# A nanobody against a betaproteobacterial replication initiation protein

This site posed a problem of mixed chemistry. Aromatic and aliphatic side chains from the target's strands and helices lay beside acidic residues and a serine-rich N-terminus, so a binder had to cover nonpolar surface while accommodating charges and exposed backbone.

Target, a replication initiation protein from Betaproteobacteria (possibly one domain of it): KSSSGWYKTTVEEFAREMEVPDSYLNNFKNLRIRVIEPAIKELVEKDGWKIEFIPEKEGRKVARLHFKFERA

Starting nanobody: EVQLVESGGGLVQPGGSLRLSCAASGYTSSIVLTGWYRQAPGKGREFVAAIGRDGSTQYADSVKGRFTISRDNSKNTVYLQMNSLRAEDTAVYYCAAITFRGRRYTYWGQGTQVTVSS

Structure prediction before any mutation:
Amino acid sequence: KSSSGWYKTTVEEFAREMEVPDSYLNNFKNLRIRVIEPAIKELVEKDGWKIEFIPEKEGRKVARLHFKFERA
Amino acid sequence: EVQLVESGGGLVQPGGSLRLSCAASGYTSSIVLTGWYRQAPGKGREFVAAIGRDGSTQYADSVKGRFTISRDNSKNTVYLQMNSLRAEDTAVYYCAAITFRGRRYTYWGQGTQVTVSS
């Protein structure tokens, strides 16, 4: 339907791939502010991507991350 | 680290076809988006097409209907099928991969020359 690219992953897998401390698994705000947002900022500013970031909760915890990549 | 190697460029007449390949090696499981960009002499690098990890695709308006991006996960290779080529498609074509792992978030290949001329 849409020609948008999506990346979906669990918070645990993402943290492992980004090599951040496991303590970030219990503090999503730190993961978002210290890791996710800086990466998005650089991709947008240097490579011209438009990126929508959508966390997915399971209960009260963010369990999965969805990223939508579009060309602006 | 991720390494990308493009191939398939060449000289072709207007209306002809070429298929470019982008072979990835290294930590390829961390790649979330692979795209093609091109740069003609004296111009900036422009977006051509991209394919996401989920198989979703995006195209620049200038290539829609003529170019098709695809992926073979068993070979860690992304393809760009270019049909109905025009002189204005002449450029060096680069593939790029986006990852959230490591010190870099975008990795680039060395490029492959595509020349469309009579």

All structures and binding outcomes here were computational predictions, and none was measured experimentally. Numbering runs sequentially along each chain rather than by an antibody scheme. Mutations were always in the binder, and each candidate was built on and compared with the best so far, called the working design.

## The aromatic strands and the acidic helix end

The first candidate combined L33W, D54Y and R101T. L33 in CDR1 had rested on target W49 and F69, D54 in CDR2 on target W6, and R101 in CDR3 on target E17, with a salt bridge to target E19. It ranked worse and was dropped. No reliable binding pose emerged, so added bulk and lost charge could not be told apart as causes.

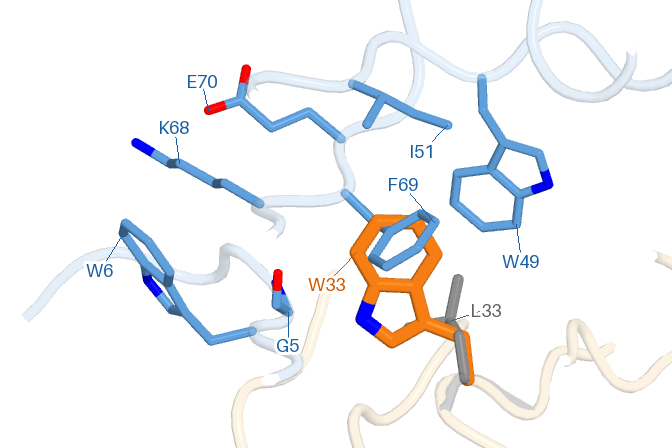
L33W, overlaid on the earlier pose near target W6, W49 and F69, with the old side chain gray, the new one orange and target residues blue. Dashes in these pictures mark polar contacts in a single prediction; the description keeps to bonds found in a majority of the models.

R101Y and G102K changed that same arginine and its neighbor, which had no steady partner. The calculation favored the pair, which became the working design. Y101 lay on target E17, while K102 made a backbone-to-backbone hydrogen bond with E17 and leaned on target E19. Lysine plausibly suited this acidic spot, though neither mutation was tested alone.

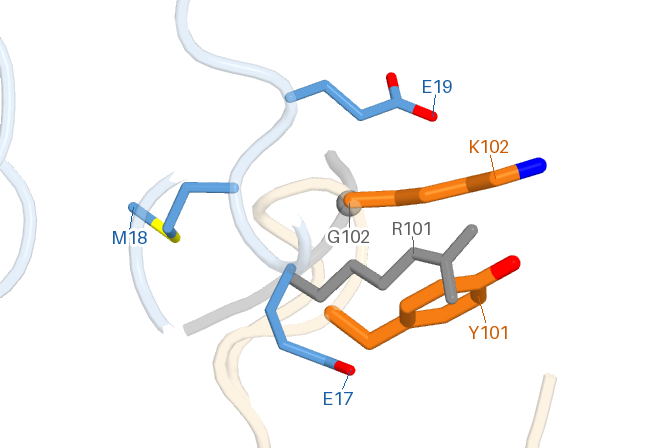
R101Y and G102K beside target E17, M18 and E19.

## CDR2 and the target's N-terminus

Q58V and Y59W came next. Q58 had touched target S3 and E70 and hydrogen-bonded to the backbone of target F69 and R71, while Y59 had no regular contact. This candidate outperformed the working design in silico and replaced it. V58 settled against target S4, W49 and R71, and W59 grazed target S3. Nonpolar contact with W49 may have outweighed the lost hydrogen bonds.

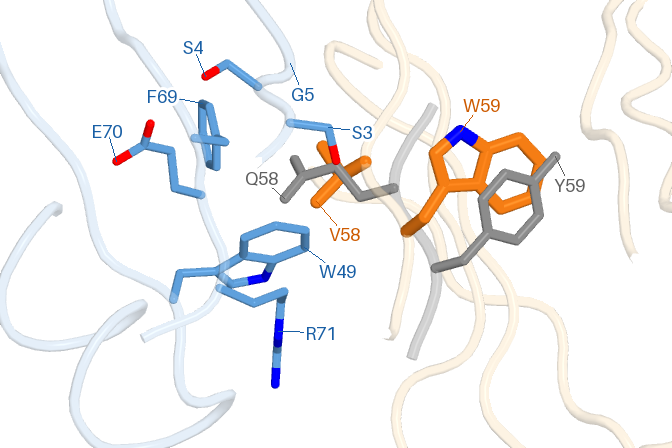
Q58V and Y59W with target S3, S4, W49, F69 and R71.

G52F put a ring where glycine had only brushed target W6. The mutation was predicted to be helpful and was kept. F52 reached target G5, W6, W49 and F69, apparently filling vacant space among aromatic residues, although some hydrogen bonds elsewhere disappeared.

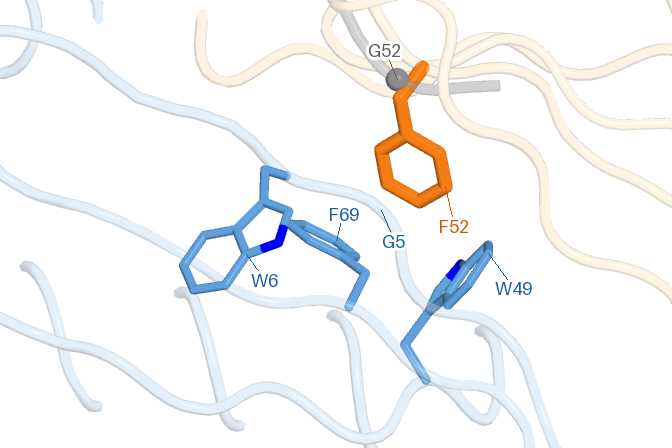
G52F among target G5, W6, W49 and F69.

## CDR1 and CDR3 along the strands and helices

L33F was paired with Y101R, changing the leucine on target W49 and F69 and the tyrosine on target E17. The candidate ranked about the same and was not adopted. F33 kept leucine's partners and R101 formed a salt bridge with E17, but binder Y27 lost its hold on that glutamate, so gains and losses may have cancelled.

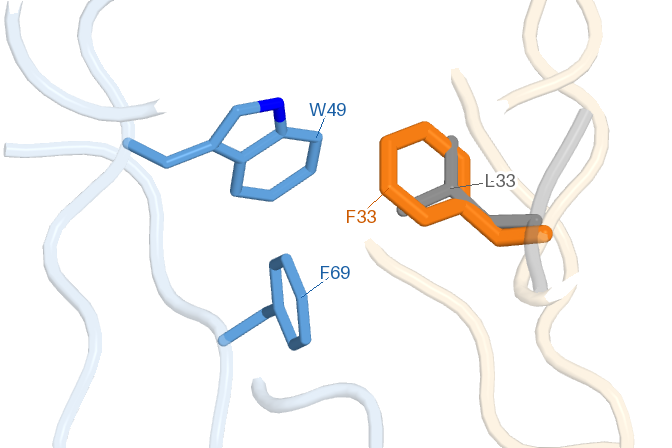
L33F next to target W49 and F69.

Another candidate carried Y27D, Y101W and Y105F. Y27 had hydrogen-bonded to target E17, Y101 had lain against it, and Y105 had covered target M18, A39 and E42. The set was expected to hurt and was discarded. W101 and F105 retained their contacts, with F105 adding target L43, but D27 had no steady partner. Replacing a hydrogen-bond donor with an acid near E17 was one plausible cost.

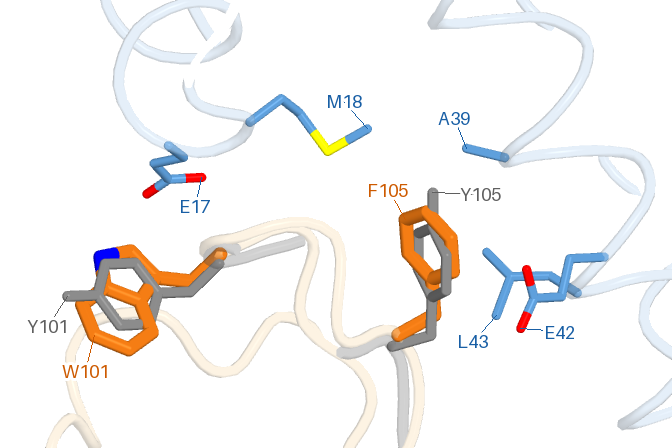
Y105F and Y101W with target E17, M18, A39, E42 and L43.

T57N and F100H altered a threonine whose backbone bonded to target S3 and a phenylalanine nestled among target Y7, F14, M18, A39 and L43. The calculation strongly disfavored them, and the working design stood. No dependable pose was found. Polar histidine probably suited that hydrophobic pocket poorly, though T57N could have contributed.

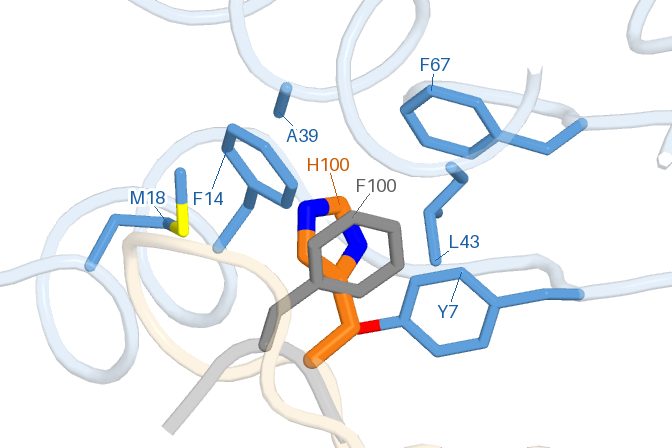
F100H, overlaid on the earlier pose, among target Y7, F14, M18, A39, L43 and F67.

L33F and Y101R, at the contacts with target W49, F69 and E17, then returned alongside I31T, at a CDR1 position lacking any steady contact. The trio ranked better and was carried forward. F33 and R101 had the same partners as in their earlier pairing, and T31 only skimmed target Y7. Nearby, binder S29 gained hydrogen bonds to target Y7 and E13, and binder S30 met target E17. Since I31T alone distinguished this candidate from that pair, it likely helped indirectly, by letting CDR1 settle against the target.

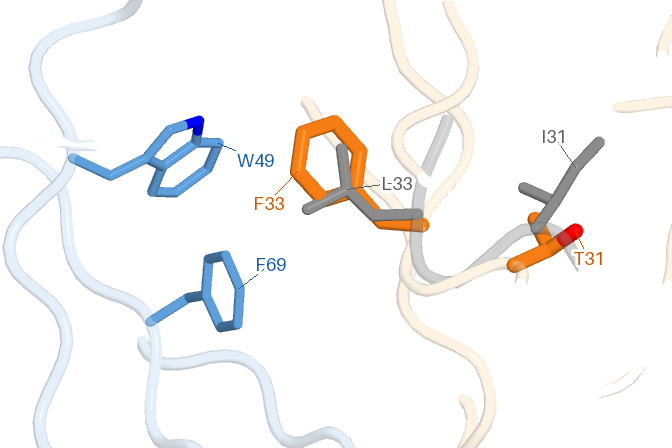
L33F and I31T, with target W49 and F69.

## The aromatic cluster and its surroundings

S29Y, F52W and D54S were tried together. S29 had hydrogen-bonded to target Y7 and E13, F52 had sat among target G5, W6, W49 and F69, and D54 had brushed target W6. The candidate underperformed by a wide margin in silico and was set aside. The pose shifted, with W52 leaving target W49 for a patch including Y7, I51 and F67. S54 bonded to the backbone of target W6, but Y29 lost the serine's hydrogen bonds. Either larger ring might have displaced the binder.

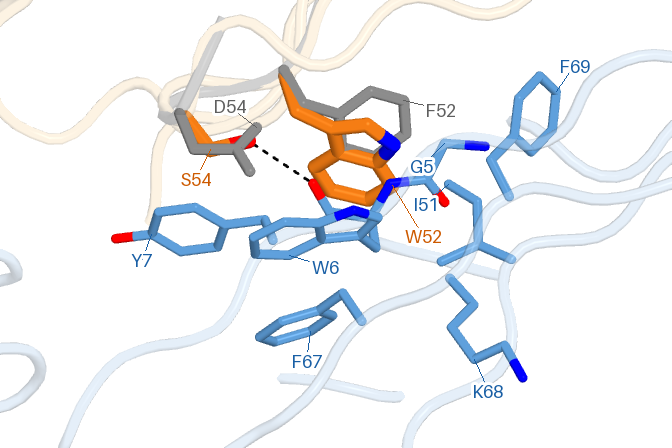
F52W and D54S near target W6, Y7, I51, F67 and F69, with the old binder overlaid on the new pose.

F52Y added only a hydroxyl to the ring lying on target G5, W6, W49 and F69. It was predicted to be very harmful and was not kept. Y52 touched target S4 in place of W6, and binder S56 and T57 lost their hydrogen bonds to target W6, S2 and S3. The hydroxyl seemed hard to accommodate without disturbing CDR2.

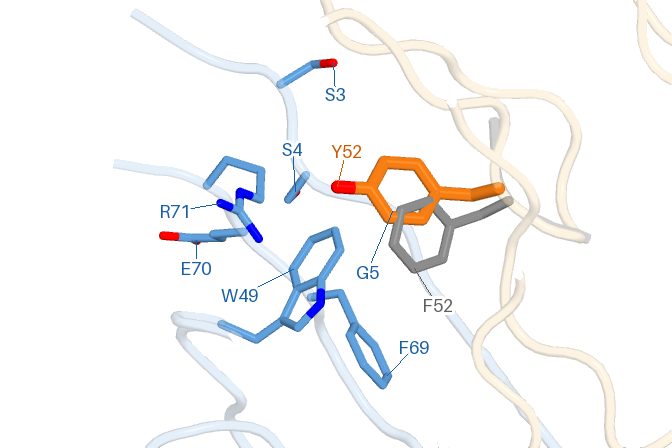
F52Y with target S4, G5, W49 and F69.

S29G and F52L trimmed the serine bonded to target Y7 and E13 and the ring within the aromatic cluster. This candidate ranked far worse, leaving the working design unchanged. G29 hardly met target E13, and L52 fell short of target W49. Both losses could have mattered.

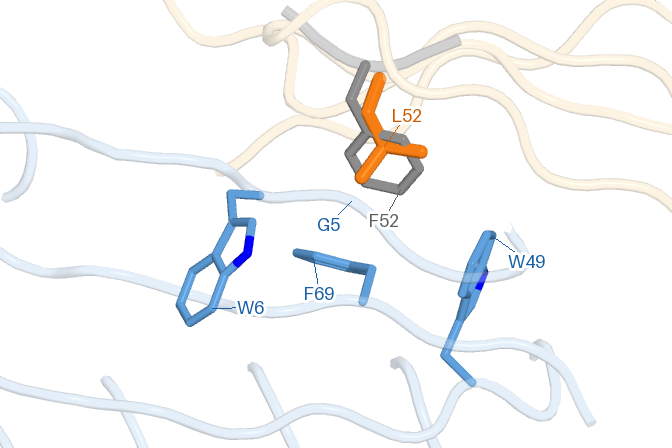
F52L beside target G5, W6, W49 and F69.

F33L, F52S and Y105V shrank the two phenylalanines that shared target W49 and F69, plus the tyrosine on target M18, A39, E42 and L43. They were expected to hurt considerably and were not retained. L33 kept its partners and V105 still met target A39 and L43, but S52 merely grazed target W6. Emptying the aromatic cluster was the likeliest cost, though it was not isolated.

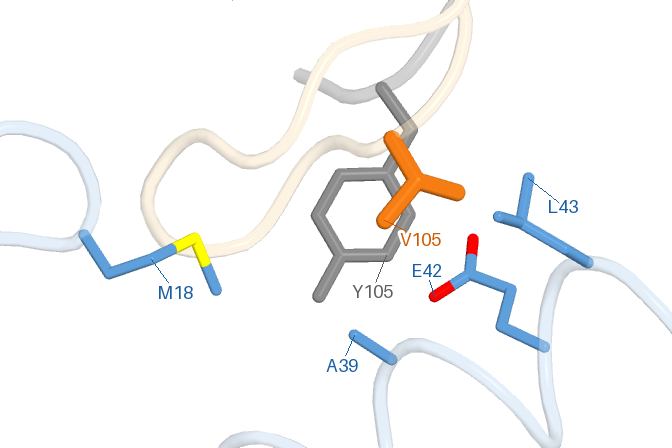
Y105V near target M18, A39, E42 and L43.

## The edges of the interface

R53S and Y105S shortened an arginine resting on target Y7 and that same tyrosine on the target's helices. The pair was favored by the calculation and became the working design. S53 made only slight contact with target W6 and Y7, and S105 with target E42. The contacts did not explain the gain.

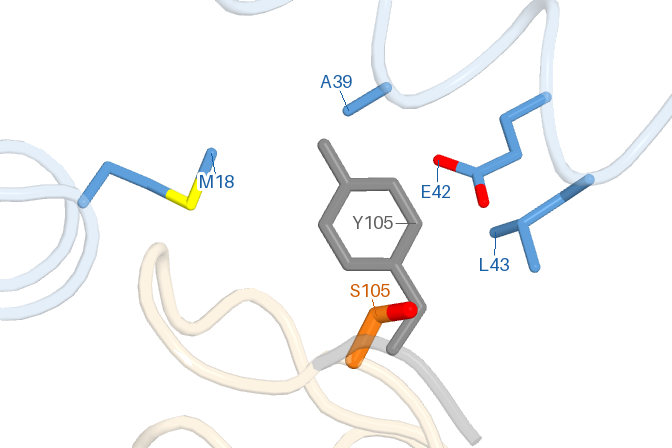
Y105S near target M18, A39, E42 and L43.

V58Q and K102G restored two starting residues. V58 had touched target S3, S4, W49 and R71, while K102 had lain on target M18 and E19 and bonded through its backbone to E17. The reversion ranked far worse and was dropped. Q58 hydrogen-bonded to target backbone but left W49, and binder W59 came away from the target's N-terminus. G102 kept only the backbone bond. Side-chain packing therefore appeared to matter at one or both positions.

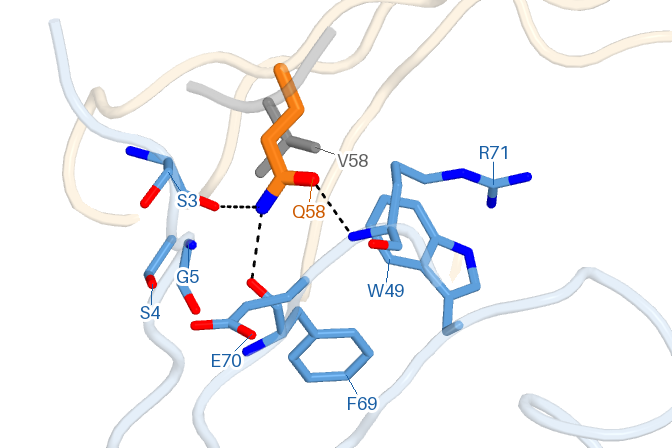
V58Q with target S3, S4, W49, F69 and R71.

S29I changed only the serine that hydrogen-bonded to target Y7 and E13. In silico it underperformed badly, and serine stayed. I29 found no steady partner, and backbone bonds from binder T57 and K102 also vanished. As with tyrosine and glycine, the position lost its hydrogen bonds, suggesting that a small polar side chain anchored CDR1.

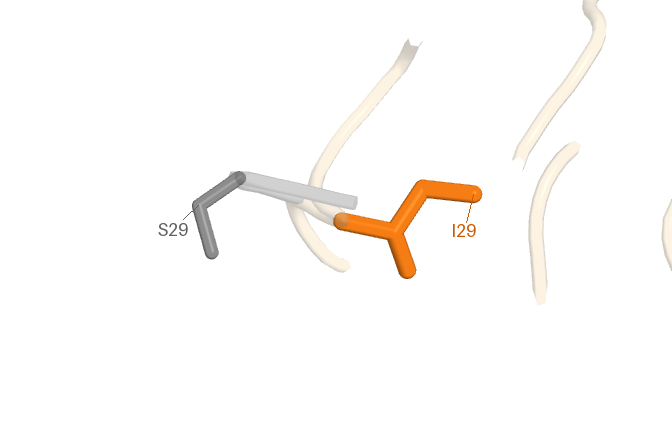
S29I, with the old binder overlaid on the new pose and no target residue near enough to be drawn.

D54L and S56A removed polar groups from CDR2, where D54 had rested on target W6 and S56 had bonded to its backbone. The pair was predicted to be harmful and was left out. L54 only skimmed target W6 and K8, A56 scarcely met target S4 and G5, and binder T57 lost its backbone bonds. This edge probably depended on hydrogen bonding that nonpolar side chains could not replace.

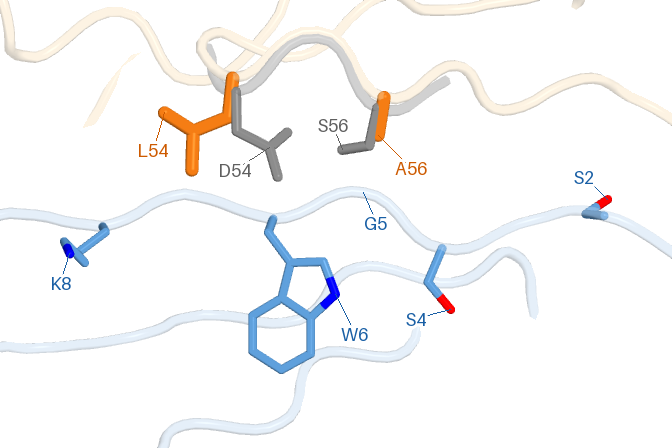
S56A and D54L near target S4, G5, W6 and K8.

## The whole interface

The best design overall was the one that introduced R53S and Y105S. It also carried I31T, L33F, G52F, Q58V, Y59W and G102K, with position 101 back at arginine. It ranked far better than the start, and its interface was predicted with confidence.

Final nanobody: EVQLVESGGGLVQPGGSLRLSCAASGYTSSTVFTGWYRQAPGKGREFVAAIFSDGSTVWADSVKGRFTISRDNSKNTVYLQMNSLRAEDTAVYYCAAITFRKRRSTYWGQGTQVTVSS

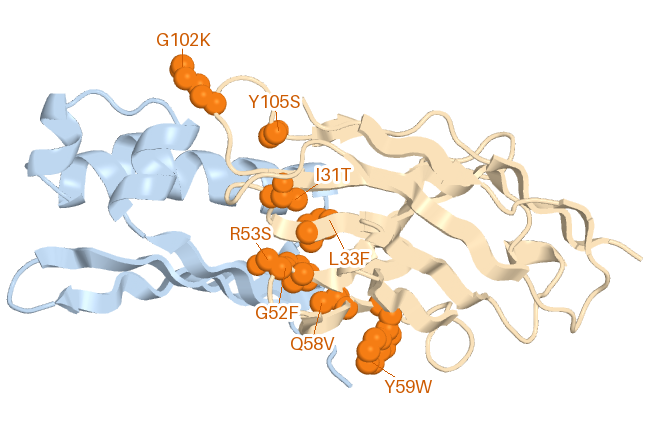
The final complex, with the target pale blue, the binder pale orange and side chains differing from the start as orange spheres.

The predictions favored a hydrophobic center. Binder F52 filled the space among target W6, W49 and F69, flanked by leucine or phenylalanine at 33 and valine at 58. Binder F100 occupied the pocket lined by target Y7, F14, A39, L43 and F67.

Around that center, they favored polar anchors: binder S29 against target Y7 and E13, helped by threonine at 31, and binder S56 and T57 along the target's N-terminal backbone. Lysine at 102 suited the region of target E17 to E19, with arginine or tyrosine at 101. Large side chains at 53 and 105 appeared dispensable.

The clearest changes to avoid, by these predictions, were tyrosine at 52 and isoleucine at 29, each tested alone. On the weaker evidence of combined mutations, the calculations also disfavored larger or smaller replacements for F52, histidine at 100, and nonpolar residues at 54 and 56.